Side-chain substitutions in a nanobody against a helix-turn-helix regulator

The target is a helix-turn-helix transcriptional regulator from Bacillales, possibly a single domain of the full protein. Its site spans helices and adjoining loops, and mixes lysines and acidic residues with leucines and an isoleucine.

Target sequence: MKNLNFINARKKKQLTQAELAKLLKFVSKATISNWETGYSKPRLEMALTVSEILDEDVAFLFGYNVQESCTKNLFLYTK

The binder is a 122-residue nanobody with this starting sequence: QVQLVETGGGLVQAGGSLRLSCAASGNVLRINLGGWYRQAPGKQRELVAAITRSGRTAYADSVQGRFTISRDNAKNAVYLQMNSLTPEDTAVYFCNANIRLRGSRGSSDAYWGQGTQVTVSS

Predicted complex (target, then binder):
Amino acid sequence: MKNLNFINARKKKQLTQAELAKLLKFVSKATISNWETGYSKPRLEMALTVSEILDEDVAFLFGYNVQESCTKNLFLYTK
Amino acid sequence: QVQLVETGGGLVQAGGSLRLSCAASGNVLRINLGGWYRQAPGKQRELVAAITRSGRTAYADSVQGRFTISRDNAKNAVYLQMNSLTPEDTAVYFCNANIRLRGSRGSSDAYWGQGTQVTVSS
Repeated sequence: MKNLNFINARKKKQLTQAELAKLLKFVSKATISNWETGYSKPRLEMALTVSEILDEDVAFLFGYNVQESCTKNLFLYTK
Repeated sequence: QVQLVETGGGLVQAGGSLRLSCAASGNVLRINLGGWYRQAPGKQRELVAAITRSGRTAYADSVQGRFTISRDNAKNAVYLQMNSLTPEDTAVYFCNANIRLRGSRGSSDAYWGQGTQVTVSS
């Protein structure tokens, strides 16, 4: 199933798939395409980076819940 | 109300350098994604460089290594240092910024500058 929230967010920022991949570094255009078609989704750390670039909640883009527990665990883990 | 003001364009000889500046004024909380686009006569507008709020950068292949995008968050400004210019770099350069407004509840929206002419003579 296509991820319309992600597709529309990318297009709102006027980024091609290739341009977004360049901003993420070490991510191919093909990987972005797979995220958009729903064949895969980014792992949480990459999803948070995409969320920052596109200025949309990671839950809205990819369905992750990063409120209390996920944010606290990520914060503690990455310190 | 937000206004993007571009400065630094002009005429320069091939091999020269220019520095473009884009300052956002008005009800600006912050710039999220900033970037520079260019459009040569008869061509489509293309992304030249982009910079994220965290400082990640991306460049068009044709300018990689010659151009550097940077930002100053305190001044709500985005800059493009252009070195080793060639006549192929001649274009109108546009600042584009995704801006979060003070008091806004939504995501940022895109704003465009008016464009500044860069002309590189041989």

Numbering runs sequentially along each chain and follows no antibody scheme. All structures and outcomes here are in silico predictions, not measurements.

At the outset, the binder's CDR1 touches target L15 and D55, CDR2 lies along target K22 to L24, T49, E52 and I53, and CDR3 meets target K12, K13, D55 and E56. The framework reaches target Q14, E19 and K22. Each variant is built from and compared with the working design, the best so far, which is initially the starting sequence. All substitutions are in the binder.

1. The L33G variant is predicted to be less able to bind the target. In the working design, this CDR1 leucine rests against target L15. Glycine removes the hydrophobic side chain and loosens the backbone, and either effect could explain why the model finds no reliable placement for the binder. L33 stays.

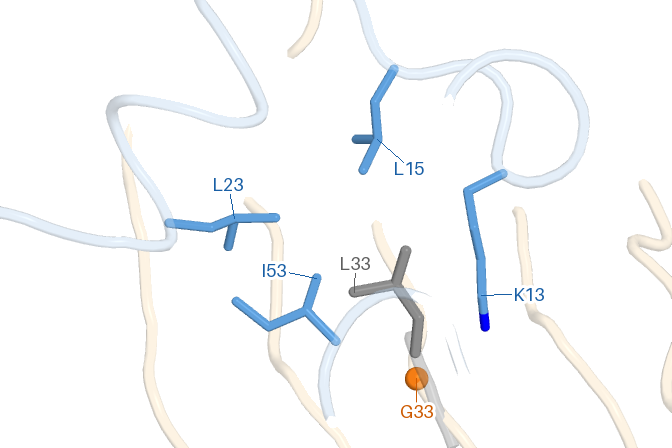
L33G near target K13, L15, L23 and I53, with the old side chain in gray, the new in orange and target residues in blue, as in all close-ups. Each close-up shows one of several predicted models, with close polar atoms joined by dashes; the description keeps to bonds found in a majority of the models.

2. Introducing S107T into CDR3 leaves predicted affinity about unchanged. Serine hydrogen-bonds to target K12 and E56. Threonine keeps the bond to K12 but simply leans against E56, so there seems to be room for an extra methyl group, with no net benefit. The working design keeps serine.

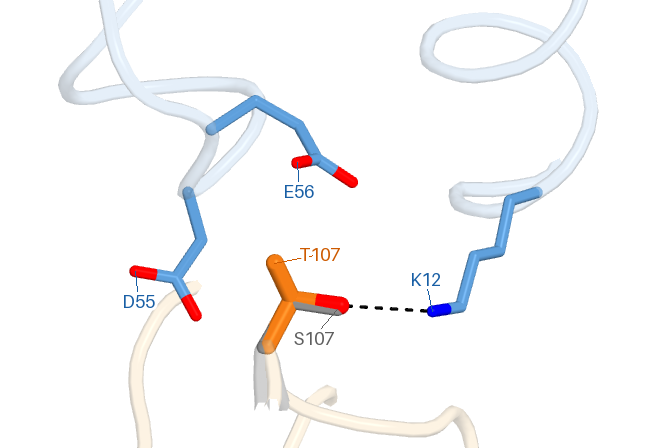
S107T beside target K12, D55 and E56.

3. If S107D is made, the binder is expected to bind worse. The serine's bonds to target K12 and E56 give way to an uncertain pose. Aspartate could in principle pair with the lysine, but it also brings a negative charge close to target D55 and E56, and repulsion is a plausible cause. It is not kept.

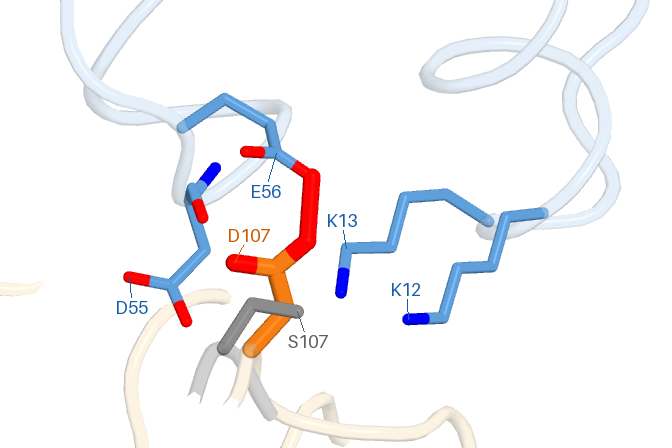
S107D among target K12, K13, D55 and E56.

4. With S54R in CDR2 and S107K in CDR3, the binder is modelled as about as tight as the working design. R54 lies against target E52 without the serine's hydrogen bonds, and K107 makes no lasting contact. Binder R56 and S108 lose bonds to the target's L24 backbone and D55 respectively, while binder N98 gains one to target K13. Neither new positive charge forms a salt bridge, despite the acidic neighbours. The two effects cannot be separated, and neither substitution is carried forward.

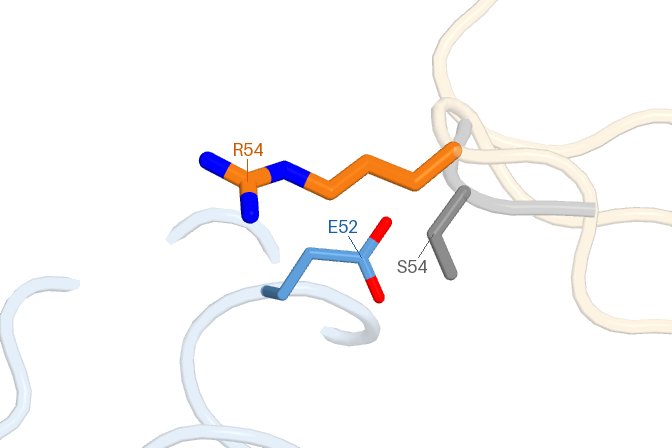
S54R next to target E52.

5. As a result of L33D, predicted affinity decreases. The leucine that touched target L15 becomes a short, charged residue, and the complex can no longer be modelled with confidence. Burying a carboxylate among hydrophobic side chains is costly, which probably contributes here. Leucine remains.

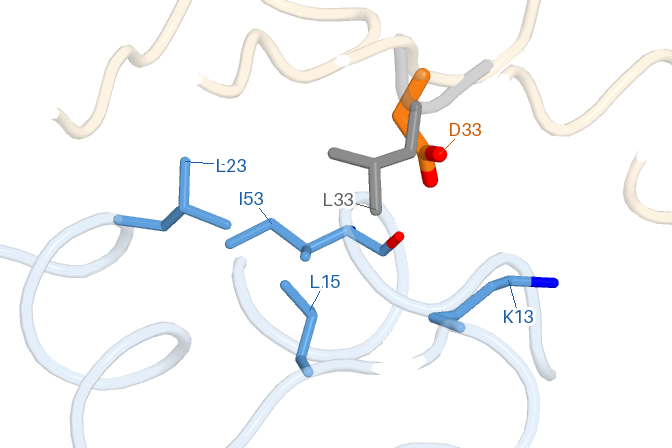
L33D with target K13, L15, L23 and I53, the variant overlaid on the earlier design's pose.

6. The variant combining L33Q with Y59W in CDR2 is thought to be less able to bind. Before the change, L33 meets target L15 and Y59 only grazes target K22; afterwards there is no dependable pose. A polar glutamine at 33 fits the earlier losses there, but the bulkier tryptophan may share the blame. Both are dropped.

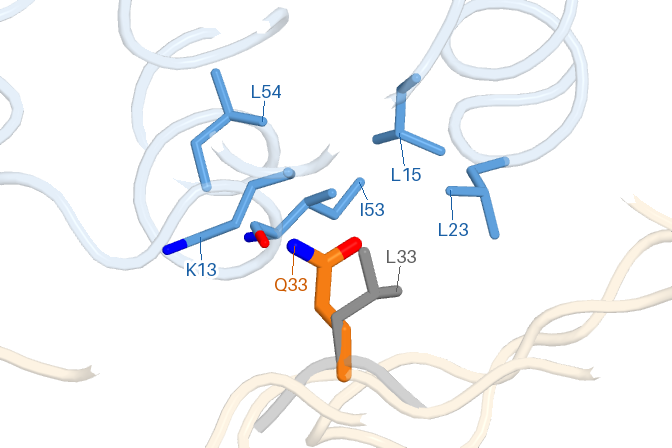
L33Q with target K13, L15, L23, I53 and L54, the variant overlaid on the earlier design's pose.

7. Introducing N98T and S107N, both in CDR3, decreases predicted affinity. N98 lay against target K13 and S107 bonded to target K12 and E56, but the variant's placement is too uncertain to show what replaces these contacts. Both new residues are small and polar, so the chemistry points to no clear culprit. The working design is unchanged.

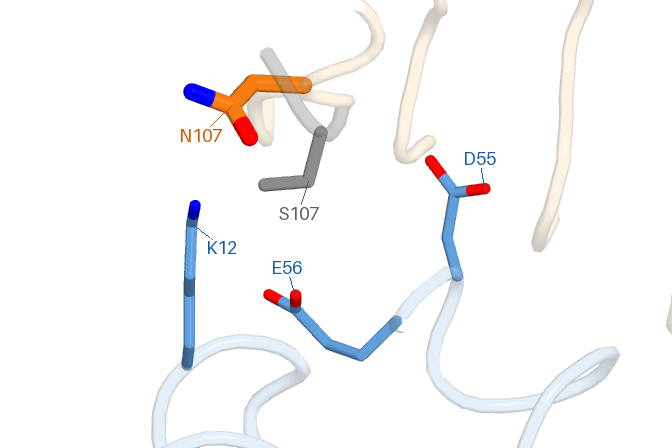
S107N with target K12, D55 and E56, the variant overlaid on the earlier design's pose.

8. If N98H is made, the binder is predicted to bind far better. Histidine sits against target K13, as asparagine did, and its ring may offer a broader surface to the lysine's hydrocarbon stem. Binder L33 now also reaches target K13, and binder T52 reaches target L23. Meanwhile binder S54 loses its side-chain bond to target E52, and binder W112 leaves target Q14. These shifts suggest a slight reseating, though they only partly explain so large a gain. This variant becomes the working design.

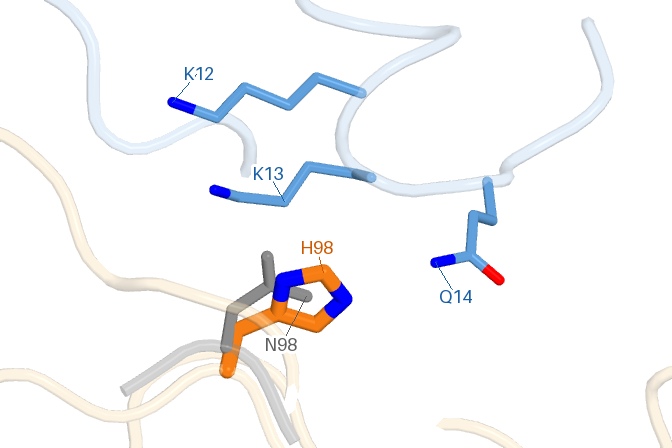
N98H beside target K12, K13 and Q14.

9. The substitution S108N gives a binder that is modelled as far looser than the working design. This CDR3 serine hydrogen-bonds to target D55 through both backbone and side chain. With asparagine, no convincing pose emerges. Asparagine can also form hydrogen bonds, so its greater size is the likelier problem where the loop runs this close to the target. S108 is retained.

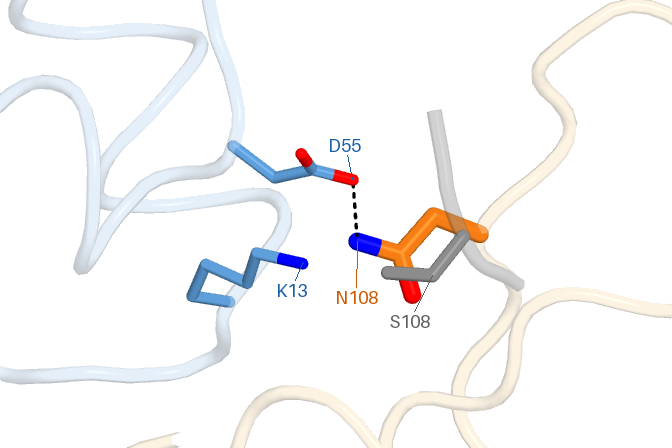
S108N near target K13 and D55.

10. With I99L, predicted affinity holds. Neither isoleucine nor leucine at this CDR3 position is in sustained contact with the target, so exchanging one hydrophobic isomer for the other has little to act on. The working design keeps I99.

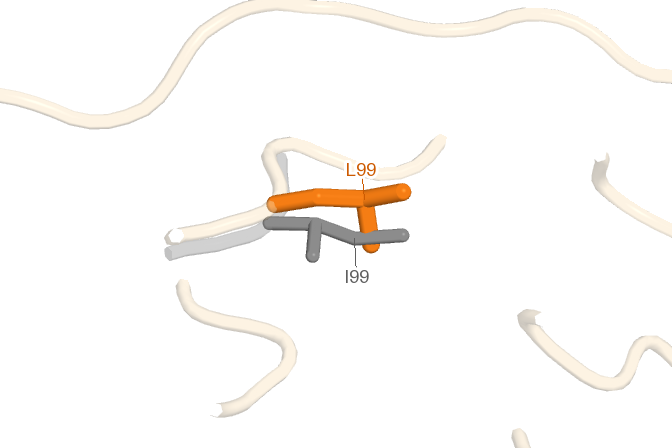
I99L, with no target residue near enough to be drawn.

11. The variant carrying R53Y in CDR2 and H98K in CDR3 is thought to be far less able to bind. R53 only brushed target E52, whereas H98 lay against target K13, and the variant has no trustworthy pose. Lysine at 98 removes the ring and sets a positive charge beside the target's own lysine. That is a reasonable suspect, but R53Y cannot be excluded. Neither is kept.

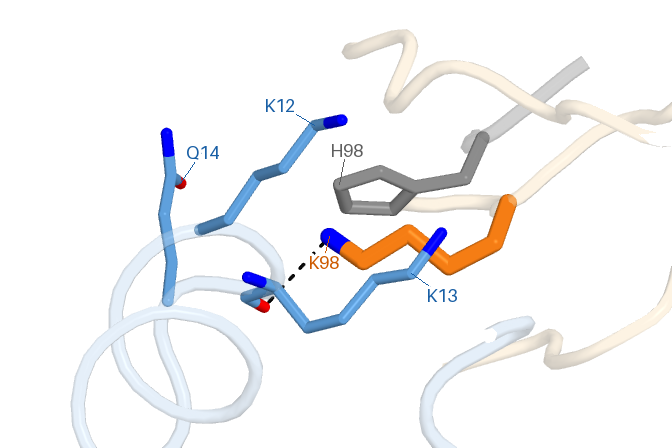
H98K beside target K12, K13 and Q14.

12. Introducing S108A leaves predicted affinity essentially unchanged. The serine's hydrogen bonds to target D55 disappear, and alanine makes only glancing contact with target K13 and D55. Framework Y37 picks up a bond to the backbone of target Q14. Set beside S108N, this suggests that smallness matters more at 108 than the hydroxyl does. Serine stays.

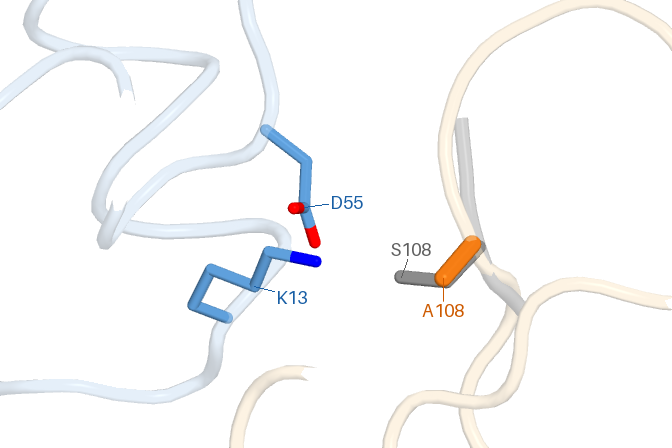
S108A near target K13 and D55.

13. If L33F is made, the binder is expected to bind far worse. Leucine at this stage touches target K13 and L15, whereas with phenylalanine the model cannot settle on a pose. Hydrophobicity alone is evidently insufficient, and the rigid ring may be too large for the space. The variant is set aside.

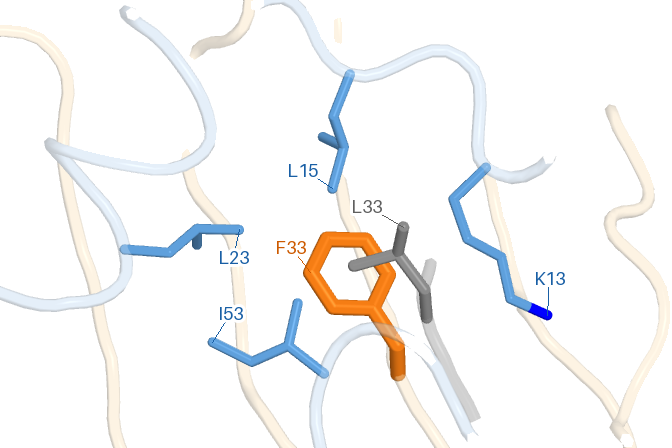
L33F among target K13, L15, L23 and I53.

14. With N32P in CDR1, the binder is predicted to be far tighter than the working design. Asparagine's hydrogen bond to target D55 is replaced by proline resting against that residue. Binder R30 now forms a salt bridge with D55, and binder Y37 and H98 bond to the backbones of target Q14 and K13 respectively. Proline restricts the backbone and may hold CDR1 in a shape that presents R30 well, so giving up a hydrogen bond can pay through the neighbours. N32P joins N98H in the working design.

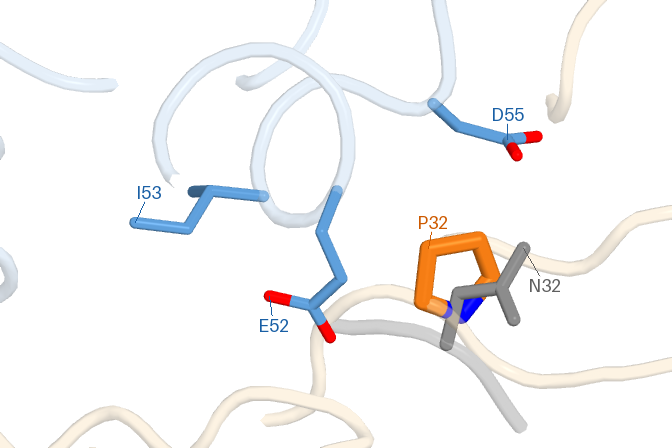
N32P near target E52, I53 and D55.

15. As a result of S108R, predicted affinity falls sharply. In the current pose, the serine's backbone bonds to target K12 and its side chain to target K13. Arginine leaves the binding mode unresolved, although target D55 and E56 are nearby as possible partners. Crowding would account for all the results at 108, and repulsion from the lysines may add to it here. S108 remains.

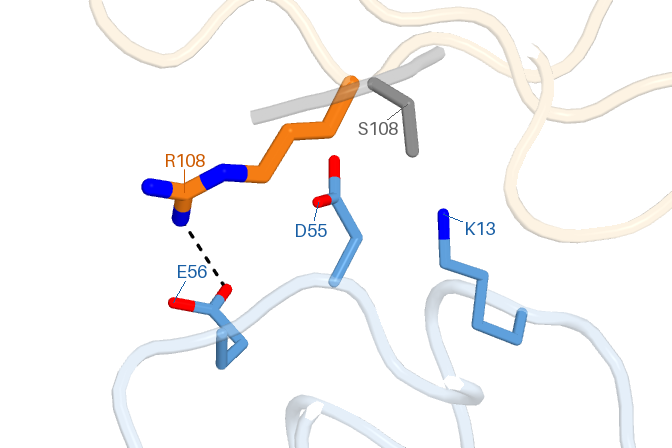
S108R near target K13, D55 and E56.

16. The variant with I31M in CDR1 and T52L in CDR2 is thought to be better able to bind. Position 31 has no persistent target contact before or after. T52 touched target L23 and I53, while L52 lies against target E52 and I53. Binder L33 shifts from target K13 and L15 to L23. In the framework, Y37 moves against target E19, and R45 takes over its bond to the target's Q14 backbone. Fuller hydrophobic packing by leucine is a plausible explanation, but no variant separates it from I31M. Both enter the working design.

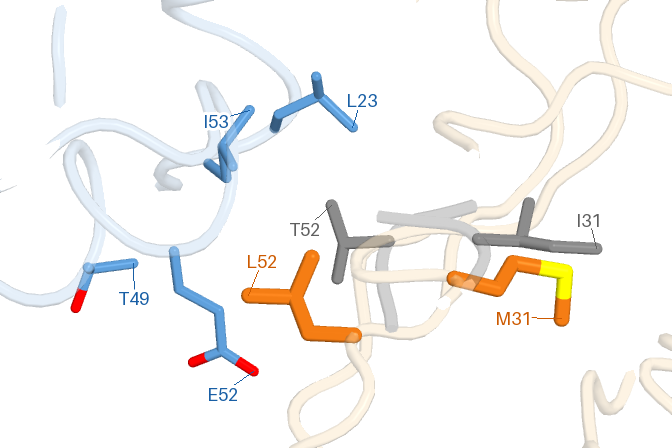
T52L and I31M, with target L23, T49, E52 and I53.

17. Introducing P32R greatly decreases predicted affinity. Arginine keeps proline's contact with target D55 and adds a salt bridge to it, and binder R100 forms one too. However, binder R30 loses its bridge to D55, and binder H98 loses both its packing against target I53 and its bond to that residue's backbone. The new charge pairs apparently cannot repay the loss of the arrangement that proline supported. P32 stays.

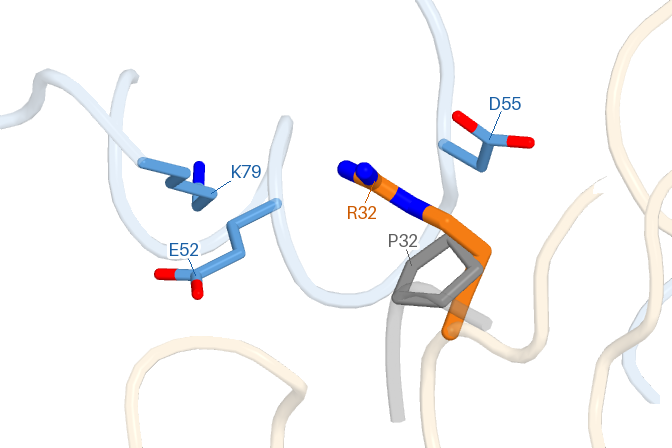
P32R with target E52, D55 and K79.

18. If L33I is made, the binder is predicted to bind worse. Leucine now contacts target L23 and I53, but isoleucine reaches only L23. Binder H98 also loses its packing against I53, and a new salt bridge from framework D61 to target K22 does not compensate. Isoleucine branches nearer the backbone, so shape seems to matter even at equal size. Leucine is kept.

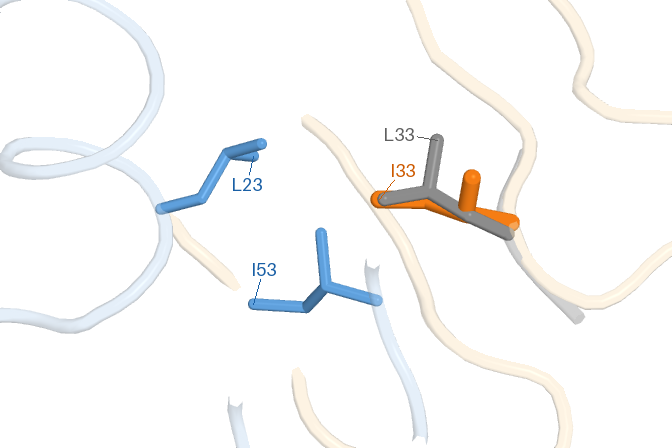
L33I beside target L23 and I53.

The best design overall is variant 16, carrying I31M, N32P, T52L and N98H. It is modelled with a confident interface and is predicted to bind far better than the starting nanobody.

Final sequence: QVQLVETGGGLVQAGGSLRLSCAASGNVLRMPLGGWYRQAPGKQRELVAAILRSGRTAYADSVQGRFTISRDNAKNAVYLQMNSLTPEDTAVYFCNAHIRLRGSRGSSDAYWGQGTQVTVSS

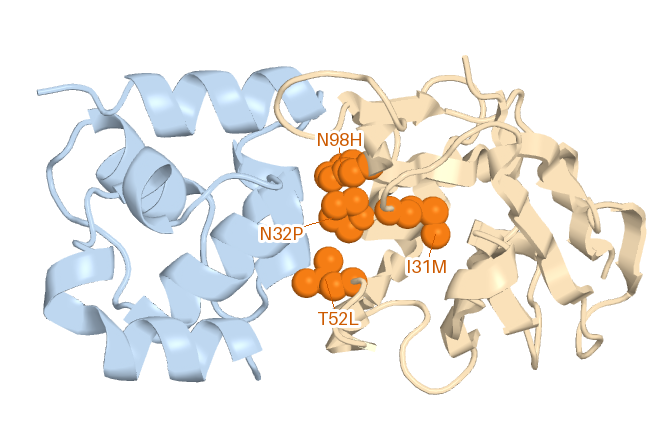
The final complex, with the target in pale blue, the binder in pale orange and side chains that differ from the start as orange spheres.

For this target, the predictions favor a closely fitted hydrophobic centre with polar contacts around it. Target L23 and I53 form that centre, met by binder L33, L47, L52, A58 and H98. Position 33 does best with leucine, since every smaller, polar, aromatic or differently branched replacement tried fares worse. Histidine is favored at 98, where it spans target K13 and I53, and proline at 32, where it accompanies the salt bridge from binder R30 to target D55. Leucine at 52 is supported only together with M31.

At the rim, binder S54 bonds to target E52, binder R45 pairs with target E19, and binder S107, S108 and D109 engage target K12, K13, D55 and E56. The predictions favor a small residue, serine or alanine, at 108, and tolerate threonine at 107. They argue against aspartate at 107, larger side chains at 108, and arginine in place of P32 merely because an acid lies nearby.